The target is a DUF4019 domain-containing protein from Burkholderiaceae.

Target sequence: MKKRWGAFALMSIAVVSYAQPAPSLTREQQAGLDKQDHDIAQMADVIVKMIDQNKTGEVWDAGSAVAKKVITREDFVNKVTHDRAALGTAAMRMPMGVKHLHFDGTGNMPAGWFMSVSFDTQFSQARQSAREVVTFVLDPDRVWRFAGYSVR

Starting minibinder sequence: MTIEELKKILEEWPMIEFEVLVKIEGEPKFRVVPVSKDDLDGLERLERYAKERGKKFRIIAVTPDPDFFDQFSDDDDDFFYEQFFGNNNR

Predicted structure:
């Protein structure tokens, strides 16, 4: 089955750019925020599984144009491959939550709204769990697109 | 982001408290300031503090997530880069 990662998954994410819990949110408001976090975490799960399958270049291809200005396809694939080389196969992934940020774009870092999804992942060749982070940016068309991946 | 843009966010989300990361020209560390629709006093005092000293005041980042900036290193642009792009070749 052929998947168009960015076109399908990112296009279905609504334009919710803000919001995190405050002490007095209603149940309905909290449910909407939880759904946004859940949807972004599902997109991140797709991305890490694509990277597990060595489809790292396809992940970059579907990513935000904002992120593509920071790093080339080749550099991204080489860096991710290098960082994962000693870790082996992902065996268990524990989701650790979703974070939200507006960043003003200082230095080489682009401005925009971002969400990141963290995992504590046990790899087969690692003695300790590693932290994977998948980052998304809200593009001008109000679609959340892949913006970055790291593992430490 | 400007304080005017931040105020628009606060109007849209009046029940949410945000943390704001601020850079003041010449200071080695960022400052973290909580804000909400009903409480911008700390941020505005900090802007006035910078203006009185002829120093630039800039909002670097805004988050609704508590303690997000606790993991931030003031001296390390790599934290933001690594979080967002997954590449430390920069």
């Amino acid at each position: 089955m052929k998947k168009r990662w960015g076109a399908f998954a990112l296009m279905s994410i609504a334009v919710v750019s803000y919001a995190q819990p405050a002490p007095s949110l209603t149940r309905e408001q909290q449910a909407g925020l939880d759904k946004q976090d859940h949807d972004i975490a599902q997109m991140a799960d797709v991305i890490v599984k694509m990277i597990d399958q060595n489809k790292t270049g396809e992940v970059w291809d579907a990513g935000s144009a904002v992120a593509k200005k920071v790093i080339t396809r080749e550099d991204f694939v080489n860096k991710v491959t290098h960082d994962r080389a000693a870790l082996g196969t992902a065996a268990m992934r524990m989701p650790m939550g979703v974070k939200h940020l507006h960043f003003d774009g200082t230095g080489n870092m682009p401005a925009g709204w971002f969400m990141s999804v963290s995992f504590d992942t046990q790899f087969s060749q690692a003695r300790q769990s590693a932290r994977e982070v998948v980052t998304f940016v809200l593009d001008p068309d109000r679609v959340w697109r892949f913006a970055g991946y790291s593992v430490r | 982001m400007t304080i005017e843009e931040l105020k628009k966010i606060l109007e849209e989300w009046p029940m949410i408290e945000f943390e704001v990361l601020v850079k003041i020209e010449g200071e080695p560390k960022f400052r973290v300031v909580p804000v909400s629709k009903d409480d911008l006093d700390g941020l505005e005092r900090l802007e006035r503090y910078a203006k009185e000293r002829g120093k630039k005041f800039r909002i670097i980042a805004v988050t609704p997530d508590p303690d997000f900036f606790d993991q931030f290193s003031d001296d390390d642009d790599d934290f933001f880069y690594e979080q967002f792009f997954g590449n430390n070749n920069r």

All structures and binding effects here are computed, not measured, and may be mistaken.

## Round 1: F84K

Binder F84, in helix 3, rests against target L101, M109, F114 and T135. Does the F84K variant outperform the starting design at binding?

No, it is predicted to do far worse, so the starting design remains the parent. The variant has no reliable bound arrangement, probably because a charged lysine suits this largely nonpolar patch poorly.

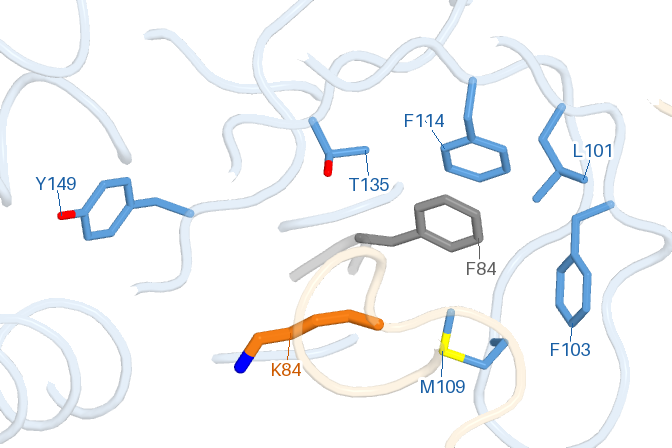
F84K is overlaid on the parent's pose near target L101, M109, F114 and T135, with the old side chain gray, the new one orange and target residues blue. Each close-up shows one of several predicted models, with close polar atoms joined by dashes; the text counts only contacts that most of the models share.

## Round 2: F79Q

Binder F79, in helix 3, makes no lasting target contact. Is F79Q likely to harm binding?

No, it is predicted to help, and this variant becomes the parent. Q79 makes no lasting contact either, but the binder shifts: its Q71 gains hydrogen bonds to target S118 and R152, while some packing elsewhere disappears. The benefit seems indirect.

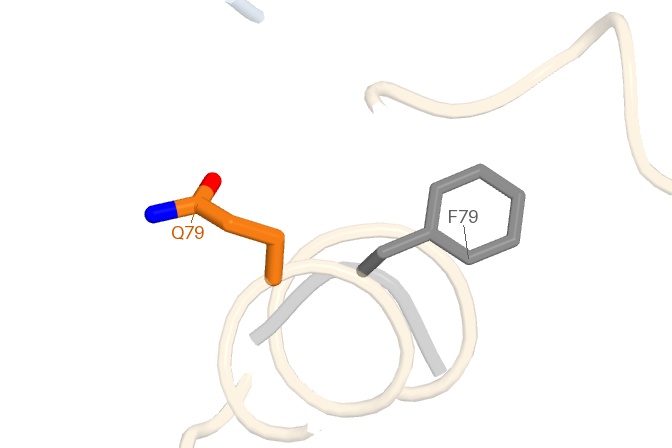
F79Q is shown with the old binder overlaid on the new pose and no target residue close enough to draw.

## Round 3: D77E

Binder D77, also in helix 3, has no consistent partner on the target. Can D77E be ordered without fear of losing binding?

No, binding is expected to drop, so D77 stays. Glutamate keeps the charge and finds no partner, but the pose moves and binder M1 loses its backbone hydrogen bond to target D104. Local contacts do not explain why.

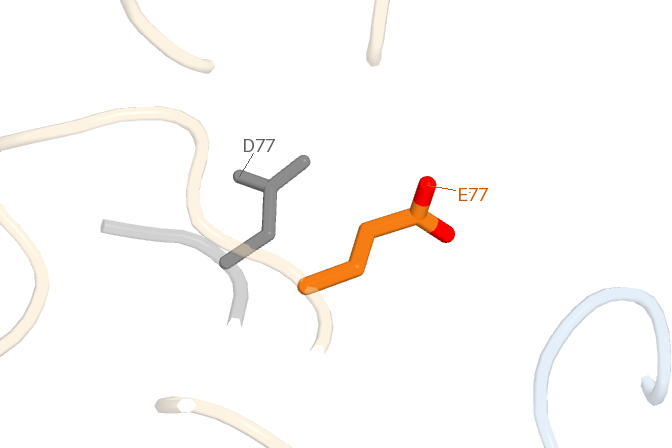
D77E is shown with no target residue within drawing distance.

## Round 4: F80M

Binder F80, in helix 3, only grazes target L101. Does the F80M variant bind better than the parent?

No, its predicted binding is much poorer, and the parent stands. No dependable pose emerges. The rigid ring may support helix 3 at the interface in a way that flexible methionine cannot.

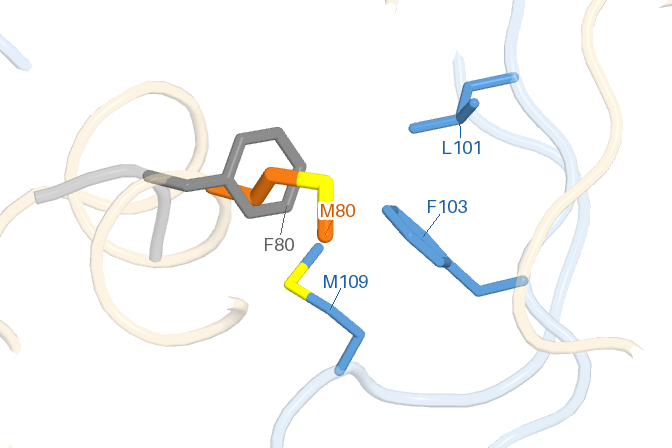
F80M is shown beside target L101, F103 and M109.

## Round 5: G42A and Q83Y

Binder G42, in helix 2, has no stable target contact, while Q83, in helix 3, hydrogen-bonds to target R152 and makes a backbone hydrogen bond with S150. Are G42A and Q83Y together likely to hurt binding?

No, the prediction is a gain, and both are carried forward. Y83 lies against target S116 and V133 and hydrogen-bonds to S116, while A42 remains without a partner. The pose shifts too. Tyrosine may add packing and alanine may steady its helix, but their contributions cannot be separated.

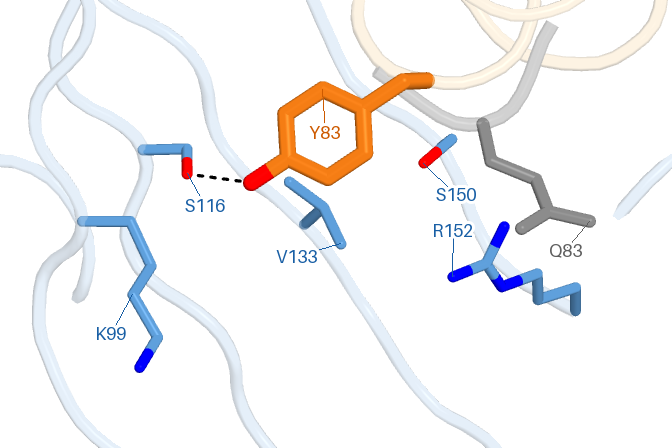
Q83Y is shown among target S116, V133, S150 and R152.

## Round 6: Y83T

Binder Y83 now contacts target S116 and V133. Can Y83T be made without sacrificing binding?

No, predicted binding falls sharply, so tyrosine stays. T83 bonds to target S150 and R152, much as glutamine did. In the shifted pose, binder E82 pairs with target K79 but also nears the like-charged D83. The polar contacts apparently cannot make up for the ring's packing.

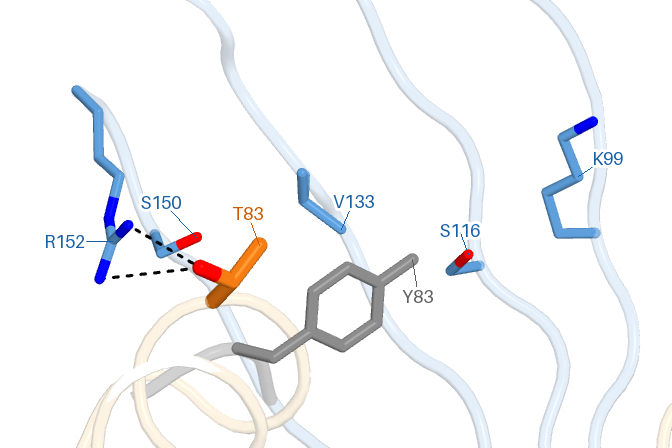
Y83T is shown among target S116, V133, S150 and R152.

## Round 7: T63F

Binder T63, in strand 3, hydrogen-bonds to the backbone of target H100. Does the T63F variant beat the parent?

No, it is predicted to bind far less well and is set aside. It cannot be placed on the target with confidence. Phenylalanine lacks the hydroxyl, and its bulk probably crowds the paired binder and target strands.

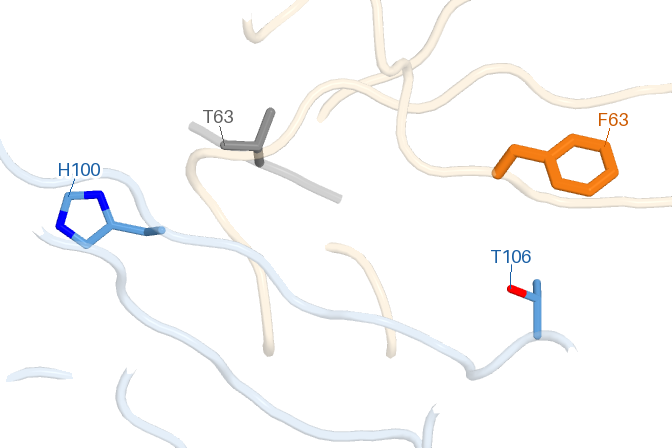
T63F is overlaid on the parent's pose near target H100 and T106.

## Round 8: G86N

Binder G86, in the loop after helix 3, brushes target K79, Y149 and S150. Is G86N likely to damage binding?

Yes, a large loss is predicted, and glycine is retained. N86 hydrogen-bonds to target D83 and sits against S150, so the contacts do not explain the loss. Perhaps the loop needs glycine's backbone freedom.

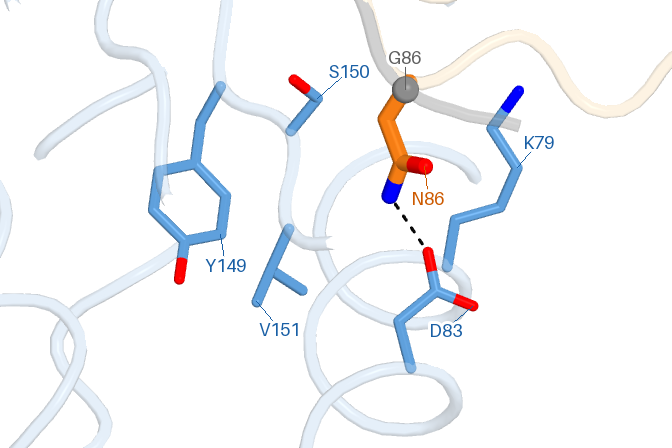
G86N is shown near target K79, D83, Y149 and S150.

## Round 9: E12L and A61P

Binder E12, in helix 1, has no regular target contact, while A61, in strand 3, touches target F103. Is it safe for binding to order E12L with A61P?

No, binding is expected to drop steeply, and neither is kept. The variant has no trustworthy pose. Proline is a plausible cause, since it lacks a backbone NH and distorts strands, but neither replacement is tested alone.

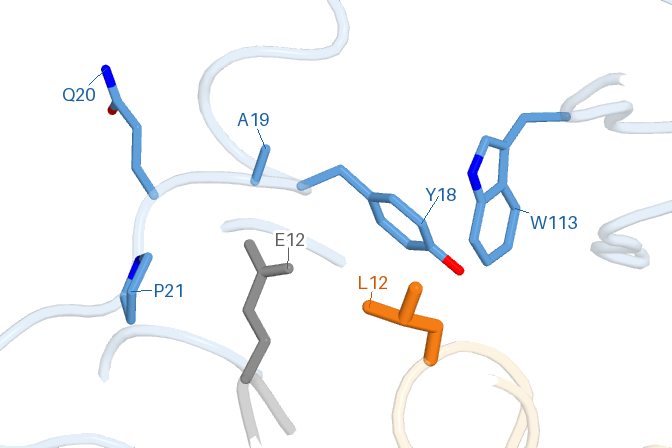
E12L is overlaid on the parent's pose near target Y18, Q20 and W113.

## Round 10: F80I

In the current parent, binder F80 leans on target F103. Does the F80I variant outperform it?

No, it is predicted to underperform, so F80 stays. I80 touches target F103 and M109, while binder Y81 loses target V70. Together with the methionine result, this suggests that the ring's size or shape matters beyond being nonpolar.

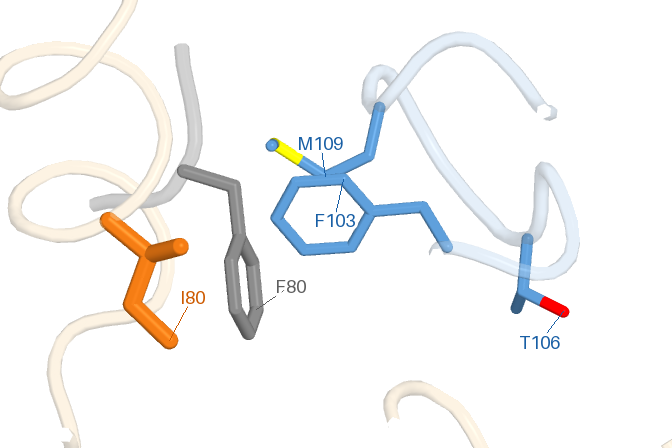
F80I is shown beside target F103, T106 and M109.

## Round 11: I16D

Binder I16, in a loop, lightly touches target L33. Is I16D likely to be harmful to binding?

No, it is predicted to be beneficial, and the variant becomes the parent. D16 holds no steady contact, but the pose shifts: binder I9 reaches target H102 and binder E12 reaches target W113, while binder R58 loses its salt bridge to target D104. A polar residue may let the loop settle more favorably.

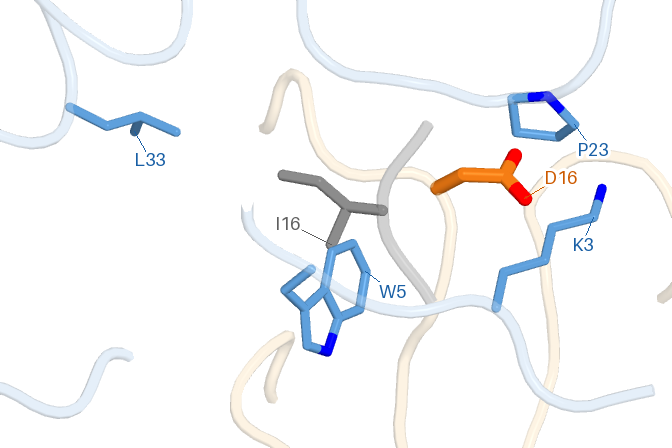
I16D is shown near target K3, W5, P23 and L33.

## Round 12: M15E and E17F

Binder loop residue M15 rests on target W5 and L33, while binder E17, in strand 1, has no lasting partner. Can M15E and E17F be ordered together without losing binding?

Yes, predicted binding holds about steady, though the parent is kept. E15 only skims target L25 and L33, and F17 finds no partner. The methionine's packing seems dispensable, unless gains elsewhere offset its loss.

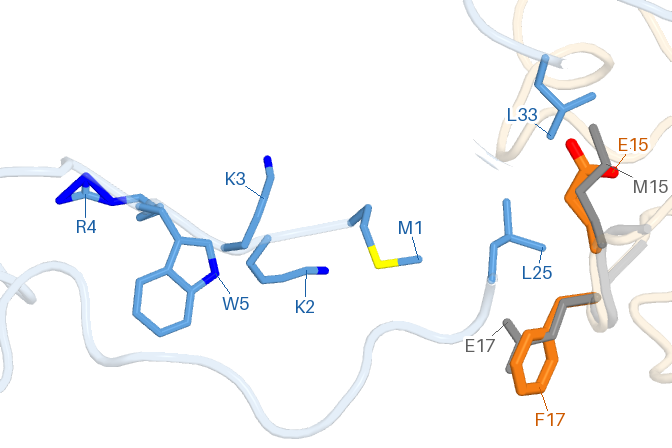
M15E and E17F are shown near target W5, L25 and L33.

## Round 13: D16N

Binder D16 has no persistent target contact. Does the D16N variant bind better than the parent?

No, they are predicted to perform alike, and D16 stays. N16 just grazes target W5 and A22. The earlier gain here therefore probably reflects polarity or the removal of isoleucine more than negative charge.

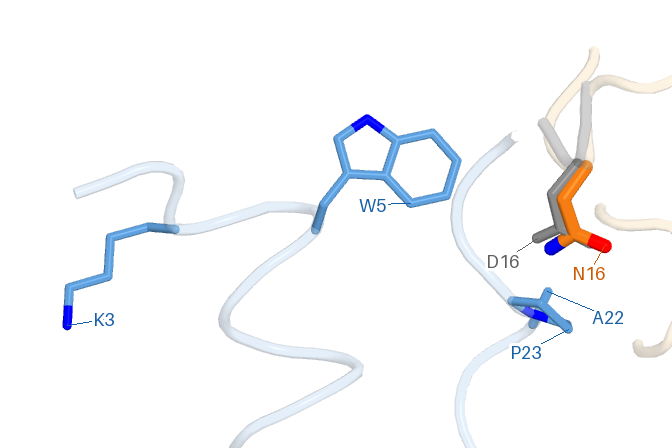
D16N is shown near target K3, W5, A22 and P23.

## Round 14: R58L and N89R

Binder R58, in strand 3, lies against target T106, while binder N89, in the tail, has no steady contact. Are R58L and N89R likely to impair binding?

No, the pair is predicted to be neutral, and the parent is unchanged. L58 still meets target T106, and R89 gains no partner. This suggests that position 58 can do without its charge.

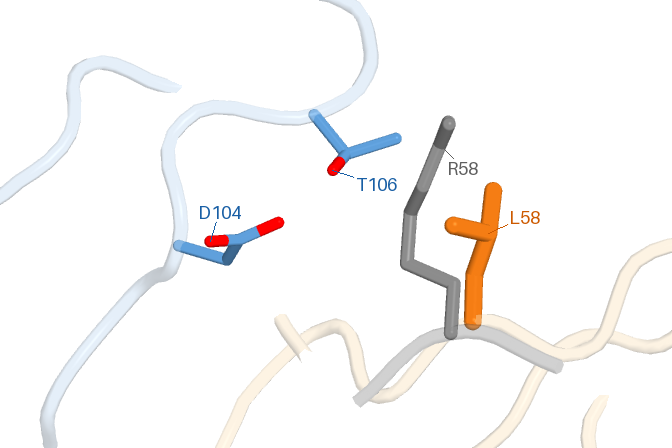
R58L is shown beside target D104 and T106.

## Round 15: I9T and D16N

Binder I9, in helix 1, contacts target H102 and W113, while binder D16 has no steady partner. Can I9T and D16N be combined without giving up binding?

Yes, binding is expected to stay about level, and the parent stands. T9 keeps both contacts, and N16 touches target P23. Threonine's branched shape may stand in adequately for isoleucine.

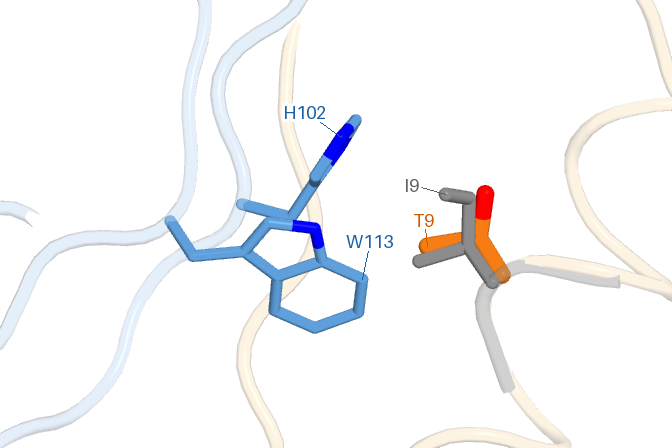
I9T is shown beside target H102 and W113.

## The resulting design

The best design is the round 11 variant, carrying I16D, G42A, F79Q and Q83Y. It is predicted to bind far better than the start, with a confidently modelled interface.

Final sequence: MTIEELKKILEEWPMDEFEVLVKIEGEPKFRVVPVSKDDLDALERLERYAKERGKKFRIIAVTPDPDFFDQFSDDDDDQFYEYFFGNNNR

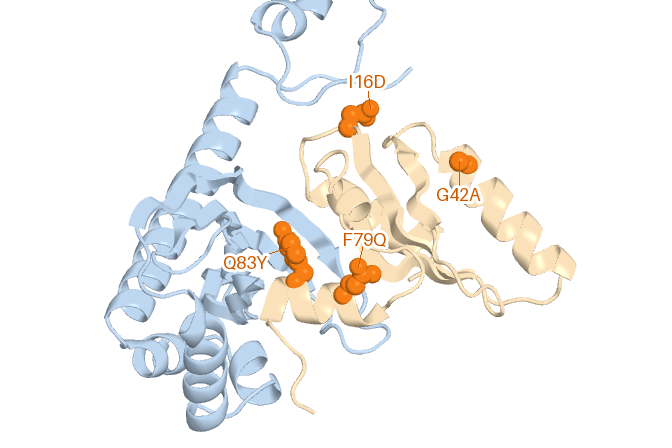
The final complex shows the target in pale blue and the binder in pale orange, with side chains that differ from the start as orange spheres.

## What this target wants

The predictions favor aromatic side chains on binder helix 3. F84 covers target L101, F103, M109 and T135; binder F80 meets target F103 and M109; and binder Y83 meets target V133. Lysine at 84, methionine or isoleucine at 80, and threonine at 83 are all disfavored.

They also favor an intact strand 3, where binder I60 and V62 pair backbones with target D104 and H102, and the small, polar binder T63 bonds to target H100. Avoid a bulky ring at 63 and probably proline at 61, and keep glycine at 86 in the tail.

At the margins, the predictions prefer polar residues at binder positions 16 and 79, while positions 9, 15, 17, 58 and 89 tolerate the paired replacements tried.